# Designing a minibinder for an NHL repeat protein

The target is an NHL repeat protein from Rhabditida, possibly a single domain of it. The binding site is made mostly of strands and loops, with hydrophobic side chains set among polar and charged ones.

Target sequence: MPSNEYGPSEFLIPHSLALIEDMNLICVADRENERVQCFSAGLAEGHRTIPAGIPITSAEQIGRVFAIREKKHYLVGVTGRDEEDQLPPQLFVMDMTNGKANTFIKGIENPHSLAISDEGTVYISQMHPNQIIQISLPDQA

Starting binder, 92 residues: SKKEEGREKLRKLLIEARQLAKESSSYEEFRSGYGEEQYKRYMKIIRNSLLNNLLNFGKKYGVDEEEVKEIVDSMNDAEIFYAMQYFIKHFR

The predicted pose of the binder on its target:
Amino acid sequence: MPSNEYGPSEFLIPHSLALIEDMNLICVADRENERVQCFSAGLAEGHRTIPAGIPITSAEQIGRVFAIREKKHYLVGVTGRDEEDQLPPQLFVMDMTNGKANTFIKGIENPHSLAISDEGTVYISQMHPNQIIQISLPDQA
Amino acid sequence: SKKEEGREKLRKLLIEARQLAKESSSYEEFRSGYGEEQYKRYMKIIRNSLLNNLLNFGKKYGVDEEEVKEIVDSMNDAEIFYAMQYFIKHFR
């Protein structure tokens, strides 16, 4: 159980998770707090026990994150509509090596989940309308 | 003012991080729990993440980027460790 808590009763149930094994990180979409938080995953380093649940990075105030997935050290997610700022749902991309996050408007309406192909195509399921949206990831510089 | 509110939150973050660096053992437990290479990777990410998040915060509150950078640059690794935890908990 990845957690910055001691004991199961203090564990926060995440909405979506992404494990990044080669960085020893686990990332949590904390949807209603409008953030993604990434913690040490506690994966073993040889025979060494490695502490889990230490906060390493986060992307704050990025909107309601409905799903996240990792590919090649990028965390890709999708946000819901922001009624206060009148922003549509967006694609969210975070560079895990430095924590820098960007969002992009891609015609997403009511996102639910997401998958990424090996080639970098993002598939987003929507609930209303019930559709799968296909998006090519923006060029990295 | 909004700018002064932002400055006060940054001041409080710095003060709390420094206090915890003097009083808490959590950083030493974190540092000792990893091999040197993993520790260095985590600390680099924590420091960059804190900087990026505080720059975004400063932009919303009208605090200059140089002021944010000076605060982050003034902190050692233990202080950065605690500042990131404080940010996550209180800058929501």
């Amino acid at each position: 159980m990845p957690s910055n808590e001691y004991g199961p009763s203090e564990f926060l149930i995440p909405h979506s998770l992404a494990l990044i094994e080669d960085m020893n990180l686990i990332c949590v979409a904390d949807r209603e707090n409008e953030r993604v938080q990434c913690f040490s995953a506690g994966l073993a380093e040889g025979h060494r026990t490695i502490p889990a649940g230490i906060p390493i990075t986060s992307a704050e105030q990025i909107g309601r994150v409905f799903a996240i997935r990792e590919k090649k050290h990028y965390l890709v997610g999708v946000t819901g509509r922001d009624e206060e700022d009148q922003l549509p749902p967006q694609l969210f991309v975070m560079d895990m090596t430095n924590g820098k996050a960007n969002t992009f408007i891609k015609g997403i309406e009511n996102p639910h989940s997401l998958a990424i192909s090996d080639e970098g195509t993002v598939y987003i399921s929507q609930m209303h309308p019930n559709q799968i949206i296909q998006i090519s990831l923006p060029d990295q510089a | 003012s909004k700018k002064e509110e932002g400055r006060e939150k940054l001041r409080k973050l710095l003060i709390e991080a420094r206090q915890l660096a003097k009083e808490s053992s959590s950083y030493e437990e974190f540092r000792s729990g990893y091999g040197e290479e993993q520790y260095k990777r985590y600390m680099k990410i924590i420091r960059n993440s804190l900087l990026n998040n505080l720059l975004n915060f400063g932009k919303k509150y009208g605090v200059d980027e140089e002021e944010v950078k000076e605060i982050v640059d003034s902190m050692n690794d233990a202080e950065i460790f605690y500042a990131m935890q404080y940010f996550i908990k209180h800058f929501r």

All structures here are computed models of target and binder together, and all binding outcomes are predicted from them rather than measured.

At the start, the binder's third helix lies along target Ile56, Thr57 and Ser58, with its second and fifth helices and nearby loops adding contacts. Each variant is made from, and compared with, the best design so far, called the template.

1. Binder Ser49, in the third helix, rests against target Thr57 and hydrogen bonds to it and to the Ser58 backbone. Does the serine 49 to asparagine variant enhance predicted binding? No, it reduces predicted binding. Asn49 keeps the Thr57 contacts, but both it and binder Asn53 lose hold of the Ser58 backbone. The larger amide probably fits poorly where the helix runs close to the target.

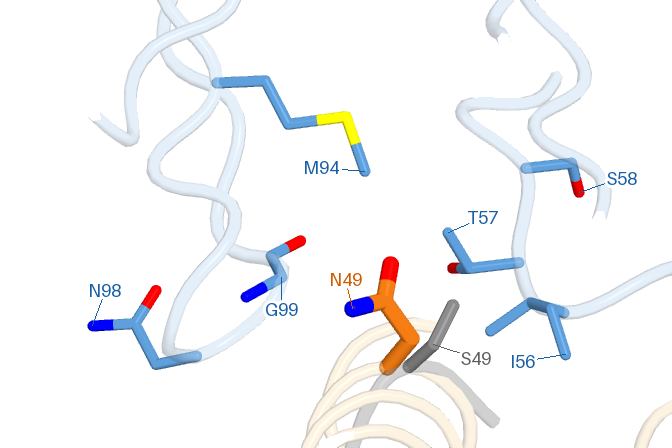
Serine 49 to asparagine near target Thr57 and Ser58, with the old side chain gray, the new one orange and target residues blue. These views use one predicted model apiece and draw its polar contacts as dashes; only those that persist from model to model count as bonds in the text.

2. In the binder's loops, Gly35 hydrogen bonds through its backbone to target Glu45, and Arg92 bonds to the backbone of target Asn33. Hypothetically, would glycine 35 to serine plus arginine 92 to histidine make binding worse or better? Worse, by prediction. Ser35 hydrogen bonds to Glu45, and the His92 backbone to target Gln61. Glycine's flexibility may be missed, but the effects of the two substitutions cannot be separated.

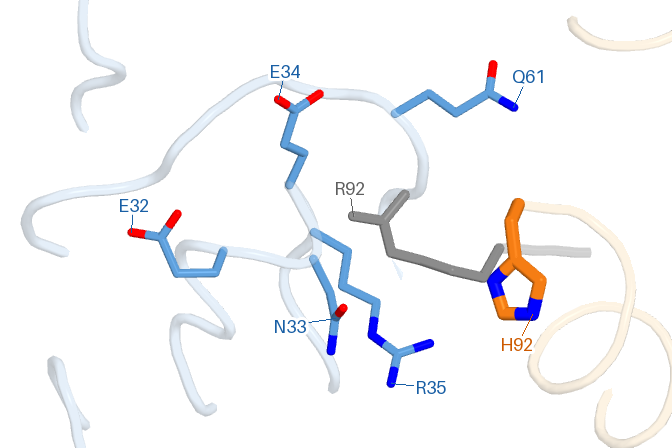
Arginine 92 to histidine near target Asn33, Arg35 and Gln61.

3. Binder Ile45, in the third helix, sits against target Ile56 and Thr57. Does isoleucine 45 to methionine confer improved recognition of the target? Yes, predicted recognition improves, and this variant becomes the template. Met45 keeps Ile56 and reaches target Met23 and Thr97. Binder Ile46 gains a backbone-to-backbone hydrogen bond with Ile56, and binder Asn53 a bond to target Ser58, though some packing elsewhere is lost. The flexible, unbranched chain likely reaches farther across this largely hydrophobic patch and lets the helix settle.

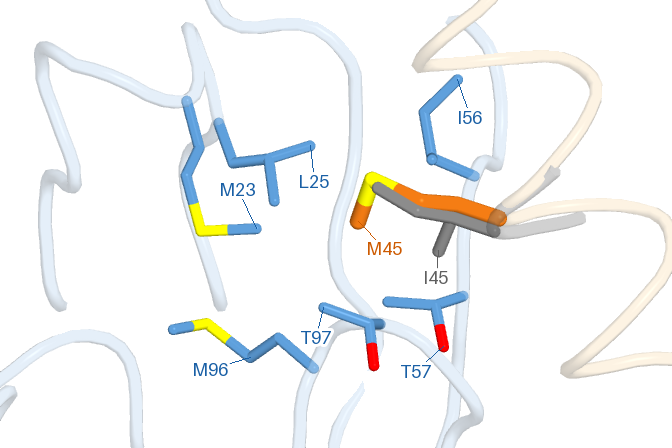
Isoleucine 45 to methionine among target Met23, Ile56, Thr57 and Thr97.

4. The binder's last residue, Arg92, now touches target Asn33 and lies near the like charge of target Arg35. Quick sanity check on arginine 92 to asparagine: gain, loss, or wash? A predicted wash, so the template stays. Asn92 only grazes target Glu60 and Gln61, while the backbone of binder Ile88 gains a hydrogen bond to Arg35. Relief from repulsion may offset the lost contact, or the chain end may simply matter little.

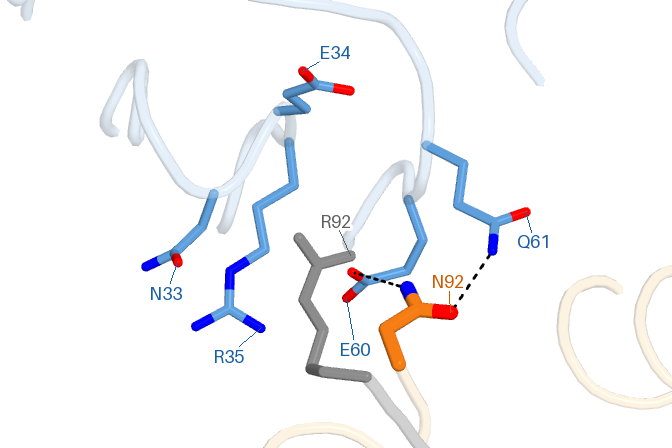
Arginine 92 to asparagine beside target Asn33, Arg35, Glu60 and Gln61.

5. Binder Asn52, in the third helix, leans on target Lys100. Is the asparagine 52 to tryptophan variant a stronger or weaker binder than the template? Neither: it is predicted to be about on par and is not kept. Trp52 meets the same lysine, binder Tyr42 regains target Leu25, and binder Asn53 loses its bond to target Ser58. The large ring apparently finds little extra to grip.

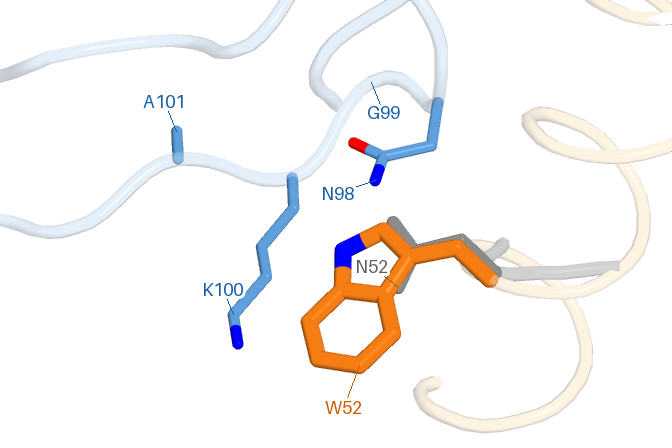
Asparagine 52 to tryptophan near target Asn98 and Lys100.

6. Binder Tyr42, in the third helix, hydrogen bonds to the target's Asn24 backbone and covers Ser40 and Ile56. Binder Phe81, in the fifth helix, just brushes target Ile54. What's the binding verdict on tyrosine 42 to glutamate with phenylalanine 81 to valine? Unfavorable: predicted binding is far weaker. The binder cannot be placed reliably, so its new contacts are unknown. Replacing a ring with a charge beside Ile56 is a plausible cause, though the smaller Val81 may contribute.

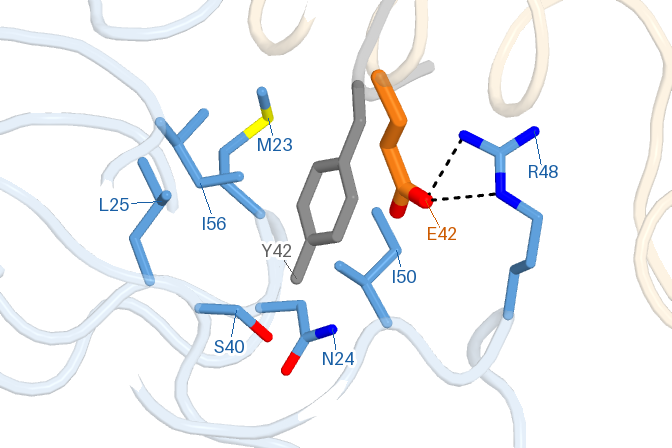
Tyrosine 42 to glutamate with target Asn24, Ser40 and Ile56.

7. Binder Tyr34, in a loop, lies against target Ile50 and Pro51 and hydrogen bonds to the Pro51 backbone, while binder Asn52 touches target Lys100. Does the variant with tyrosine 34 to phenylalanine and asparagine 52 to tyrosine enhance binding? No, it reduces modelled binding. Phe34 lacks the hydroxyl and loses the Pro51 bond, but adds target Ser40, Ile54 and a backbone bond to Arg48. Tyr52 moves onto target Ala59, Ile62 and Ala101. Meanwhile, binder Met45 trades target Met23 and Thr97 for Thr57 and Met96, and binder Ile46 loses its backbone bond. Either substitution may be unsettling the third helix.

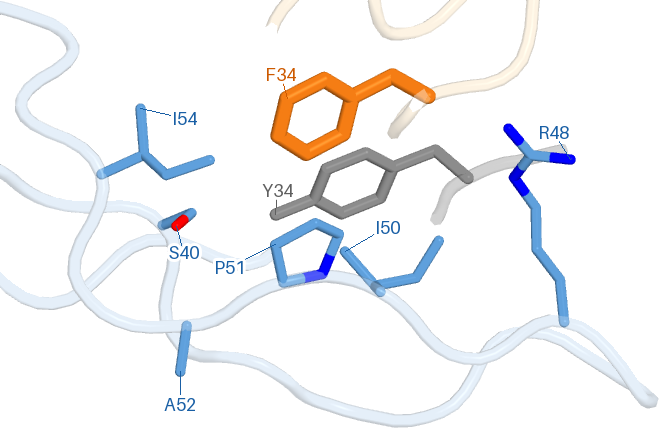
Tyrosine 34 to phenylalanine near target Ile50, Pro51 and Ile54.

8. Binder Lys60, in the third helix, hydrogen bonds to target Gln61, and binder Ile88, in the fifth, touches target Pro55. Hypothetically, would lysine 60 to arginine plus isoleucine 88 to threonine make binding worse or better? Better, by prediction, and both substitutions enter the template. Arg60 lies against Gln61, and the Thr88 backbone hydrogen bonds to target Arg35. Binder Met84 now meets Pro55, and the backbone of binder Ser32 bonds to target Arg48. The smaller threonine may let its helix seat better, but neither substitution can be credited alone.

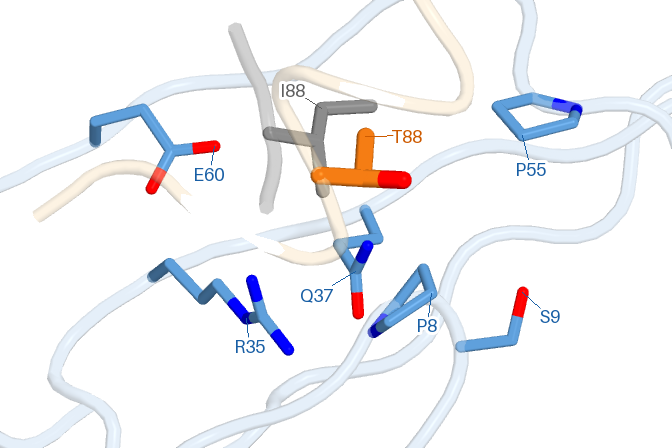
Isoleucine 88 to threonine near target Arg35, Gln37 and Pro55.

9. Binder Gly33, in the second helix, skims the target loop from Arg48 to Pro51, and binder Phe87, in the fifth, rests on target Glu60. Does glycine 33 to histidine with phenylalanine 87 to arginine confer improved recognition? No, predicted recognition worsens. His33 touches Pro51, and Arg87 forms a salt bridge with Glu60 and hydrogen bonds to target Gln37 and Ser58. However, it also approaches the positive target Arg35, which loses its bond to binder Thr88. Repulsion, or the loss of glycine, may outweigh the added contacts.

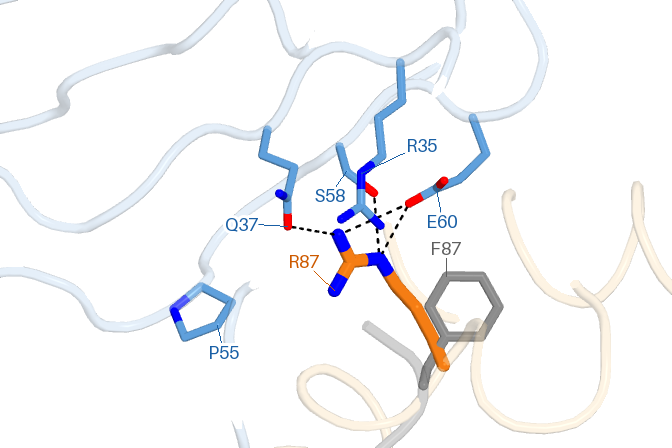
Phenylalanine 87 to arginine among target Arg35, Gln37, Ser58 and Glu60.

10. Binder Met84, in the fifth helix, presses against target Pro55. Quick sanity check on methionine 84 to glutamine: gain, loss, or wash? A large predicted loss. Gln84 makes only glancing contact with the target from Pro55 to Ser58, and the backbone bond between binder Ile46 and target Ile56 disappears. Since the two side chains are similar in size, the position probably needs methionine's hydrophobic character.

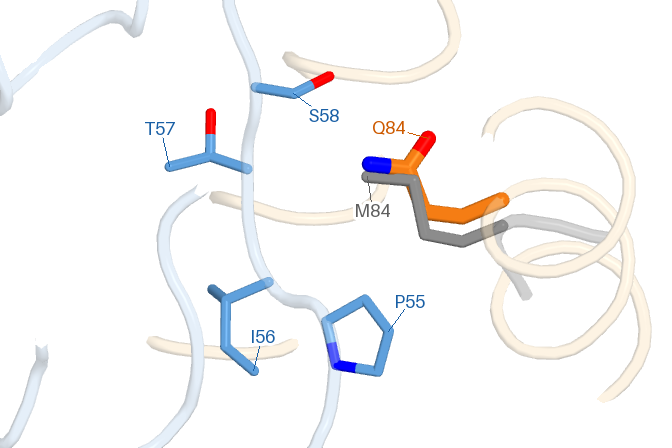
Methionine 84 to glutamine beside target Pro55, Ile56, Thr57 and Ser58.

11. The ring of binder Phe87 contacts target Glu60. Is the phenylalanine 87 to histidine variant a stronger or weaker binder than the template? Neither: computed binding is about level, and phenylalanine stays. His87 makes the same contact, suggesting that a smaller, more polar ring serves equally well beside this charged residue.

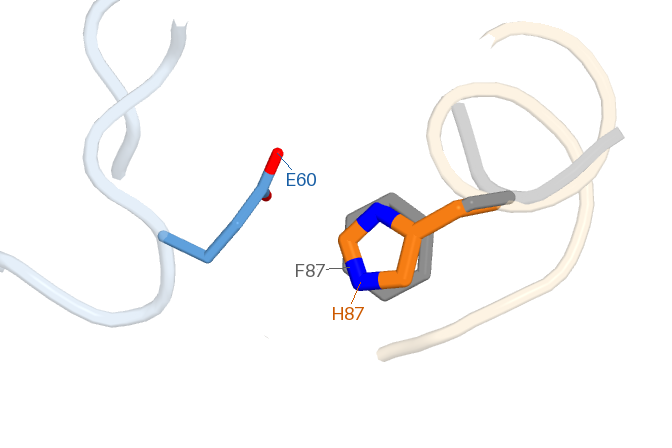
Phenylalanine 87 to histidine next to target Glu60.

12. Binder Gly35 has only faint contact with target Glu45 and Arg48, and the backbone of binder Thr88 bonds to target Arg35. What's the binding verdict on glycine 35 to lysine with threonine 88 to tryptophan? Unfavorable: much weaker binding is predicted. Lys35 finds no lasting partner, Trp88 lies on target Ile54 and Pro55, and the binder shifts. Its Tyr34, Gln38 and Tyr42 gather on target Met23, while earlier contacts with target Arg48, Ile50 and Ile54 break. The bulky tryptophan may lever the binder aside, although the lysine could share the blame.

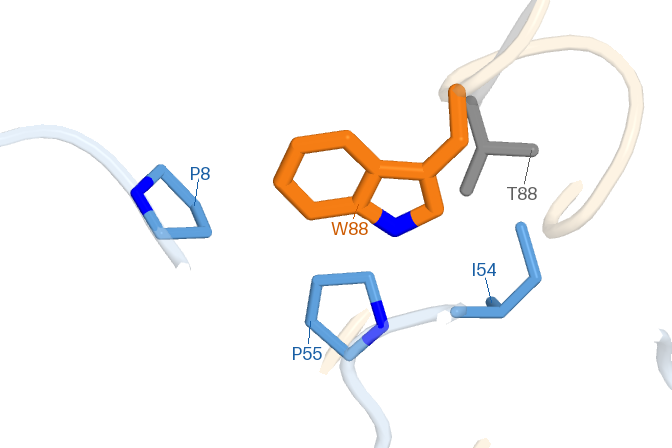
Threonine 88 to tryptophan near target Ile54 and Pro55, with the old binder laid onto the new pose.

13. Binder Asn53 hydrogen bonds to target Ser58 and touches target Glu60, while binder Arg60, in the same helix, meets target Gln61. Does the variant with asparagine 53 to aspartate and arginine 60 to proline enhance binding? No, it sharply reduces predicted binding. No dependable arrangement of the complex emerges. Both substitutions are suspect, since aspartate would put a negative charge beside Glu60 and proline tends to break helices.

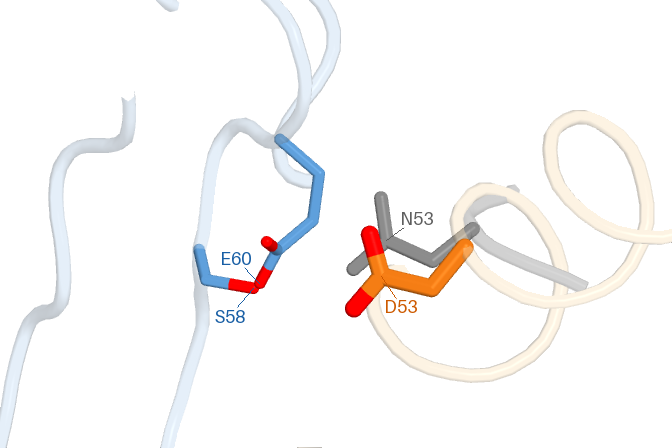
Asparagine 53 to aspartate near target Ser58 and Glu60, with the variant laid onto the template's pose.

14. In the current template, binder Phe81 sits against target Ile54. Hypothetically, would phenylalanine 81 to tyrosine make binding worse or better? Neither, by prediction, so the template is unchanged. Tyr81 keeps the Ile54 contact, and binder Thr88 picks up target Pro55. The ring seems to do the work, with the hydroxyl adding little.

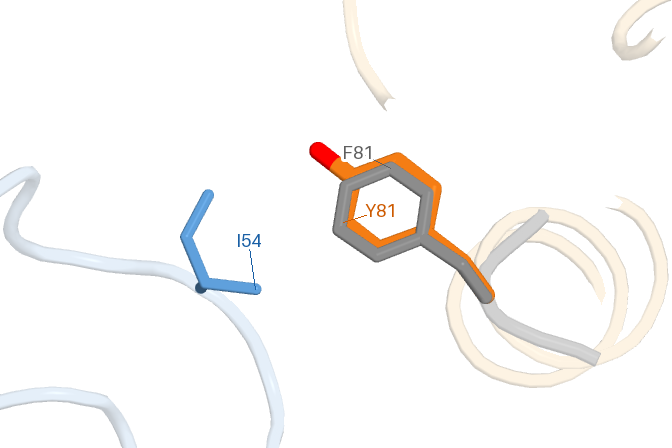
Phenylalanine 81 to tyrosine next to target Ile54.

15. Binder Arg60 lies against target Gln61. Does arginine 60 to valine confer improved recognition? No, predicted recognition worsens greatly. The model gives no trustworthy placement of the binder, and the modest Gln61 contact hardly explains so large an effect. Short, branched valine may both fall short of the target and destabilize the third helix, which would also fit the result with proline.

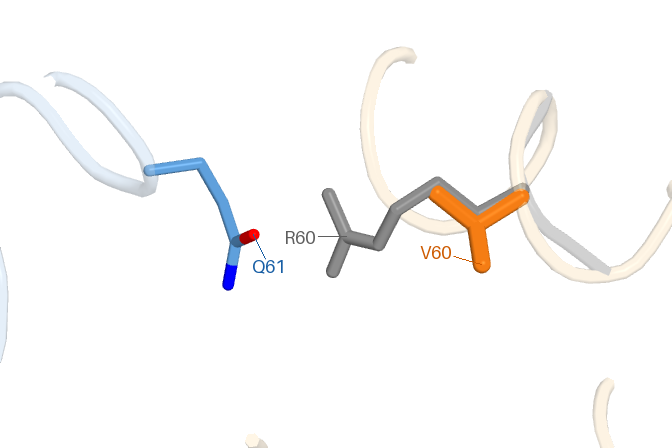
Arginine 60 to valine near target Gln61, with the variant laid onto the template's pose.

16. Binder Gln38, in the third helix, scarcely reaches target Met23, Asn24 and Glu45. Quick sanity check on glutamine 38 to arginine: gain, loss, or wash? A predicted wash, and it is not carried forward. Arg38 forms a salt bridge with Glu45, touches Met23 and hydrogen bonds to the target backbone at Asp22 and Met23. These contacts do not explain the flat result, though the cost of taking a flexible, charged side chain out of water may cancel them.

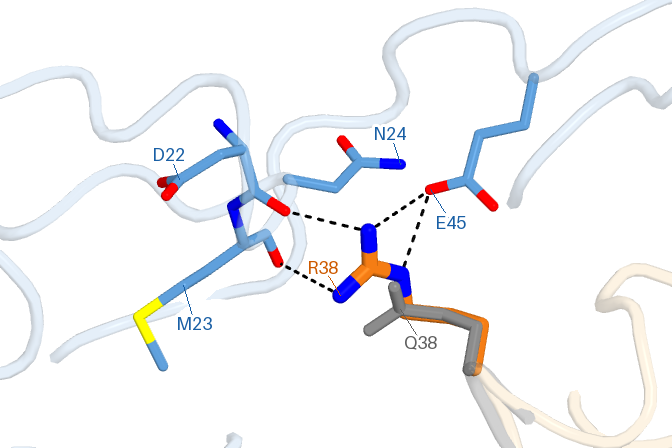
Glutamine 38 to arginine near target Asp22, Met23 and Glu45.

17. Binder Tyr42 bonds to the target's Asn24 backbone and covers Ser40 and Ile56, while binder Asn52 touches target Lys100. Is the variant with tyrosine 42 to lysine and asparagine 52 to glutamine a stronger or weaker binder than the template? Far weaker, by prediction. Lys42 still meets Ile56 but bonds to the target's Met23 backbone instead, and Gln52 has no stable partner. Binder Tyr34 loses target Pro51, and binder Met45 loses target Thr97. Because position 52 tolerates tryptophan, the missing tyrosine ring is the likelier cause, though it is not tested alone.

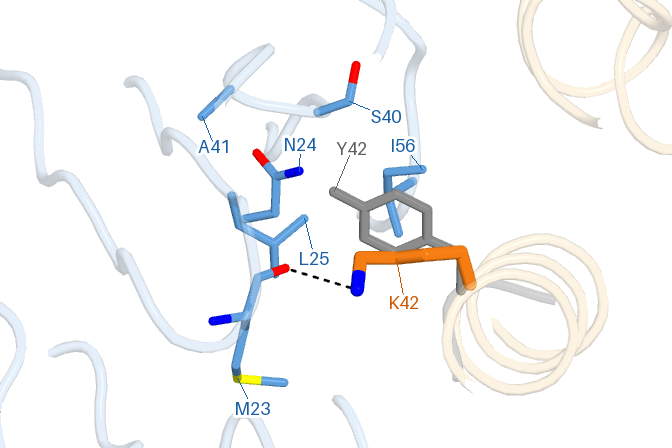
Tyrosine 42 to lysine among target Met23, Asn24, Ser40 and Ile56.

The best design overall is variant 8, which carries isoleucine 45 to methionine, lysine 60 to arginine and isoleucine 88 to threonine. It is predicted to bind far better than the starting binder, and its interface is modelled with confidence.

Final sequence: SKKEEGREKLRKLLIEARQLAKESSSYEEFRSGYGEEQYKRYMKMIRNSLLNNLLNFGKRYGVDEEEVKEIVDSMNDAEIFYAMQYFTKHFR

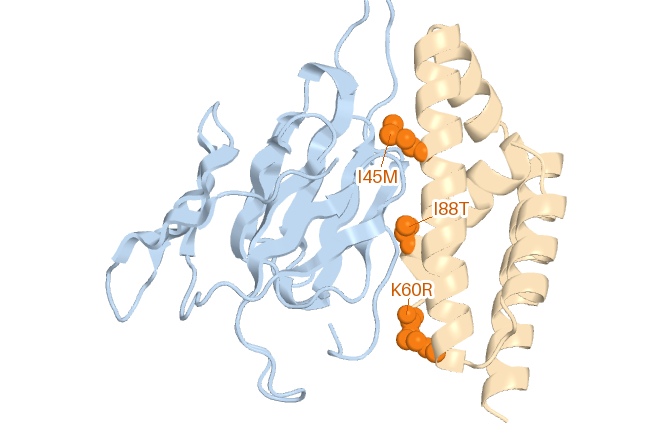
The whole final complex, with the target pale blue, the binder pale orange and the side chains that differ from the start as orange spheres.

The predictions favor a binder whose third helix lies closely along target Ile56 to Gln61. On that helix, they favor tyrosine at 42 for both packing and a hydrogen bond, flexible hydrophobic methionine at 45, small polar serine at 49, and a long, helix-friendly residue such as arginine at 60. Binder Ile46 and Asn53 support them by bonding to target Ile56 and Ser58.

Along the target's hydrophobic stretch from Ile50 to Pro55, the favored design places rings at binder positions 30, 34 and 81 and methionine at 84, with the clearest evidence for the methionine. Nearby, it has a compact threonine at 88 and accepts phenylalanine or histidine at 87. Binder positions 38, 52 and 92 each tolerate a substitution without benefit.

The predictions argue against a polar residue at binder position 84, a larger one at 49 and a poor helix former at 60. Less certainly, because the substitutions come in pairs, they disfavor charge at 42, an acid at 53, a positive charge at 87, bulk at 88, and the loss of Gly35 or the Tyr34 hydroxyl. Overall, they favor preserving hydrophobic packing and backbone hydrogen bonds at the center of the site over adding salt bridges around it.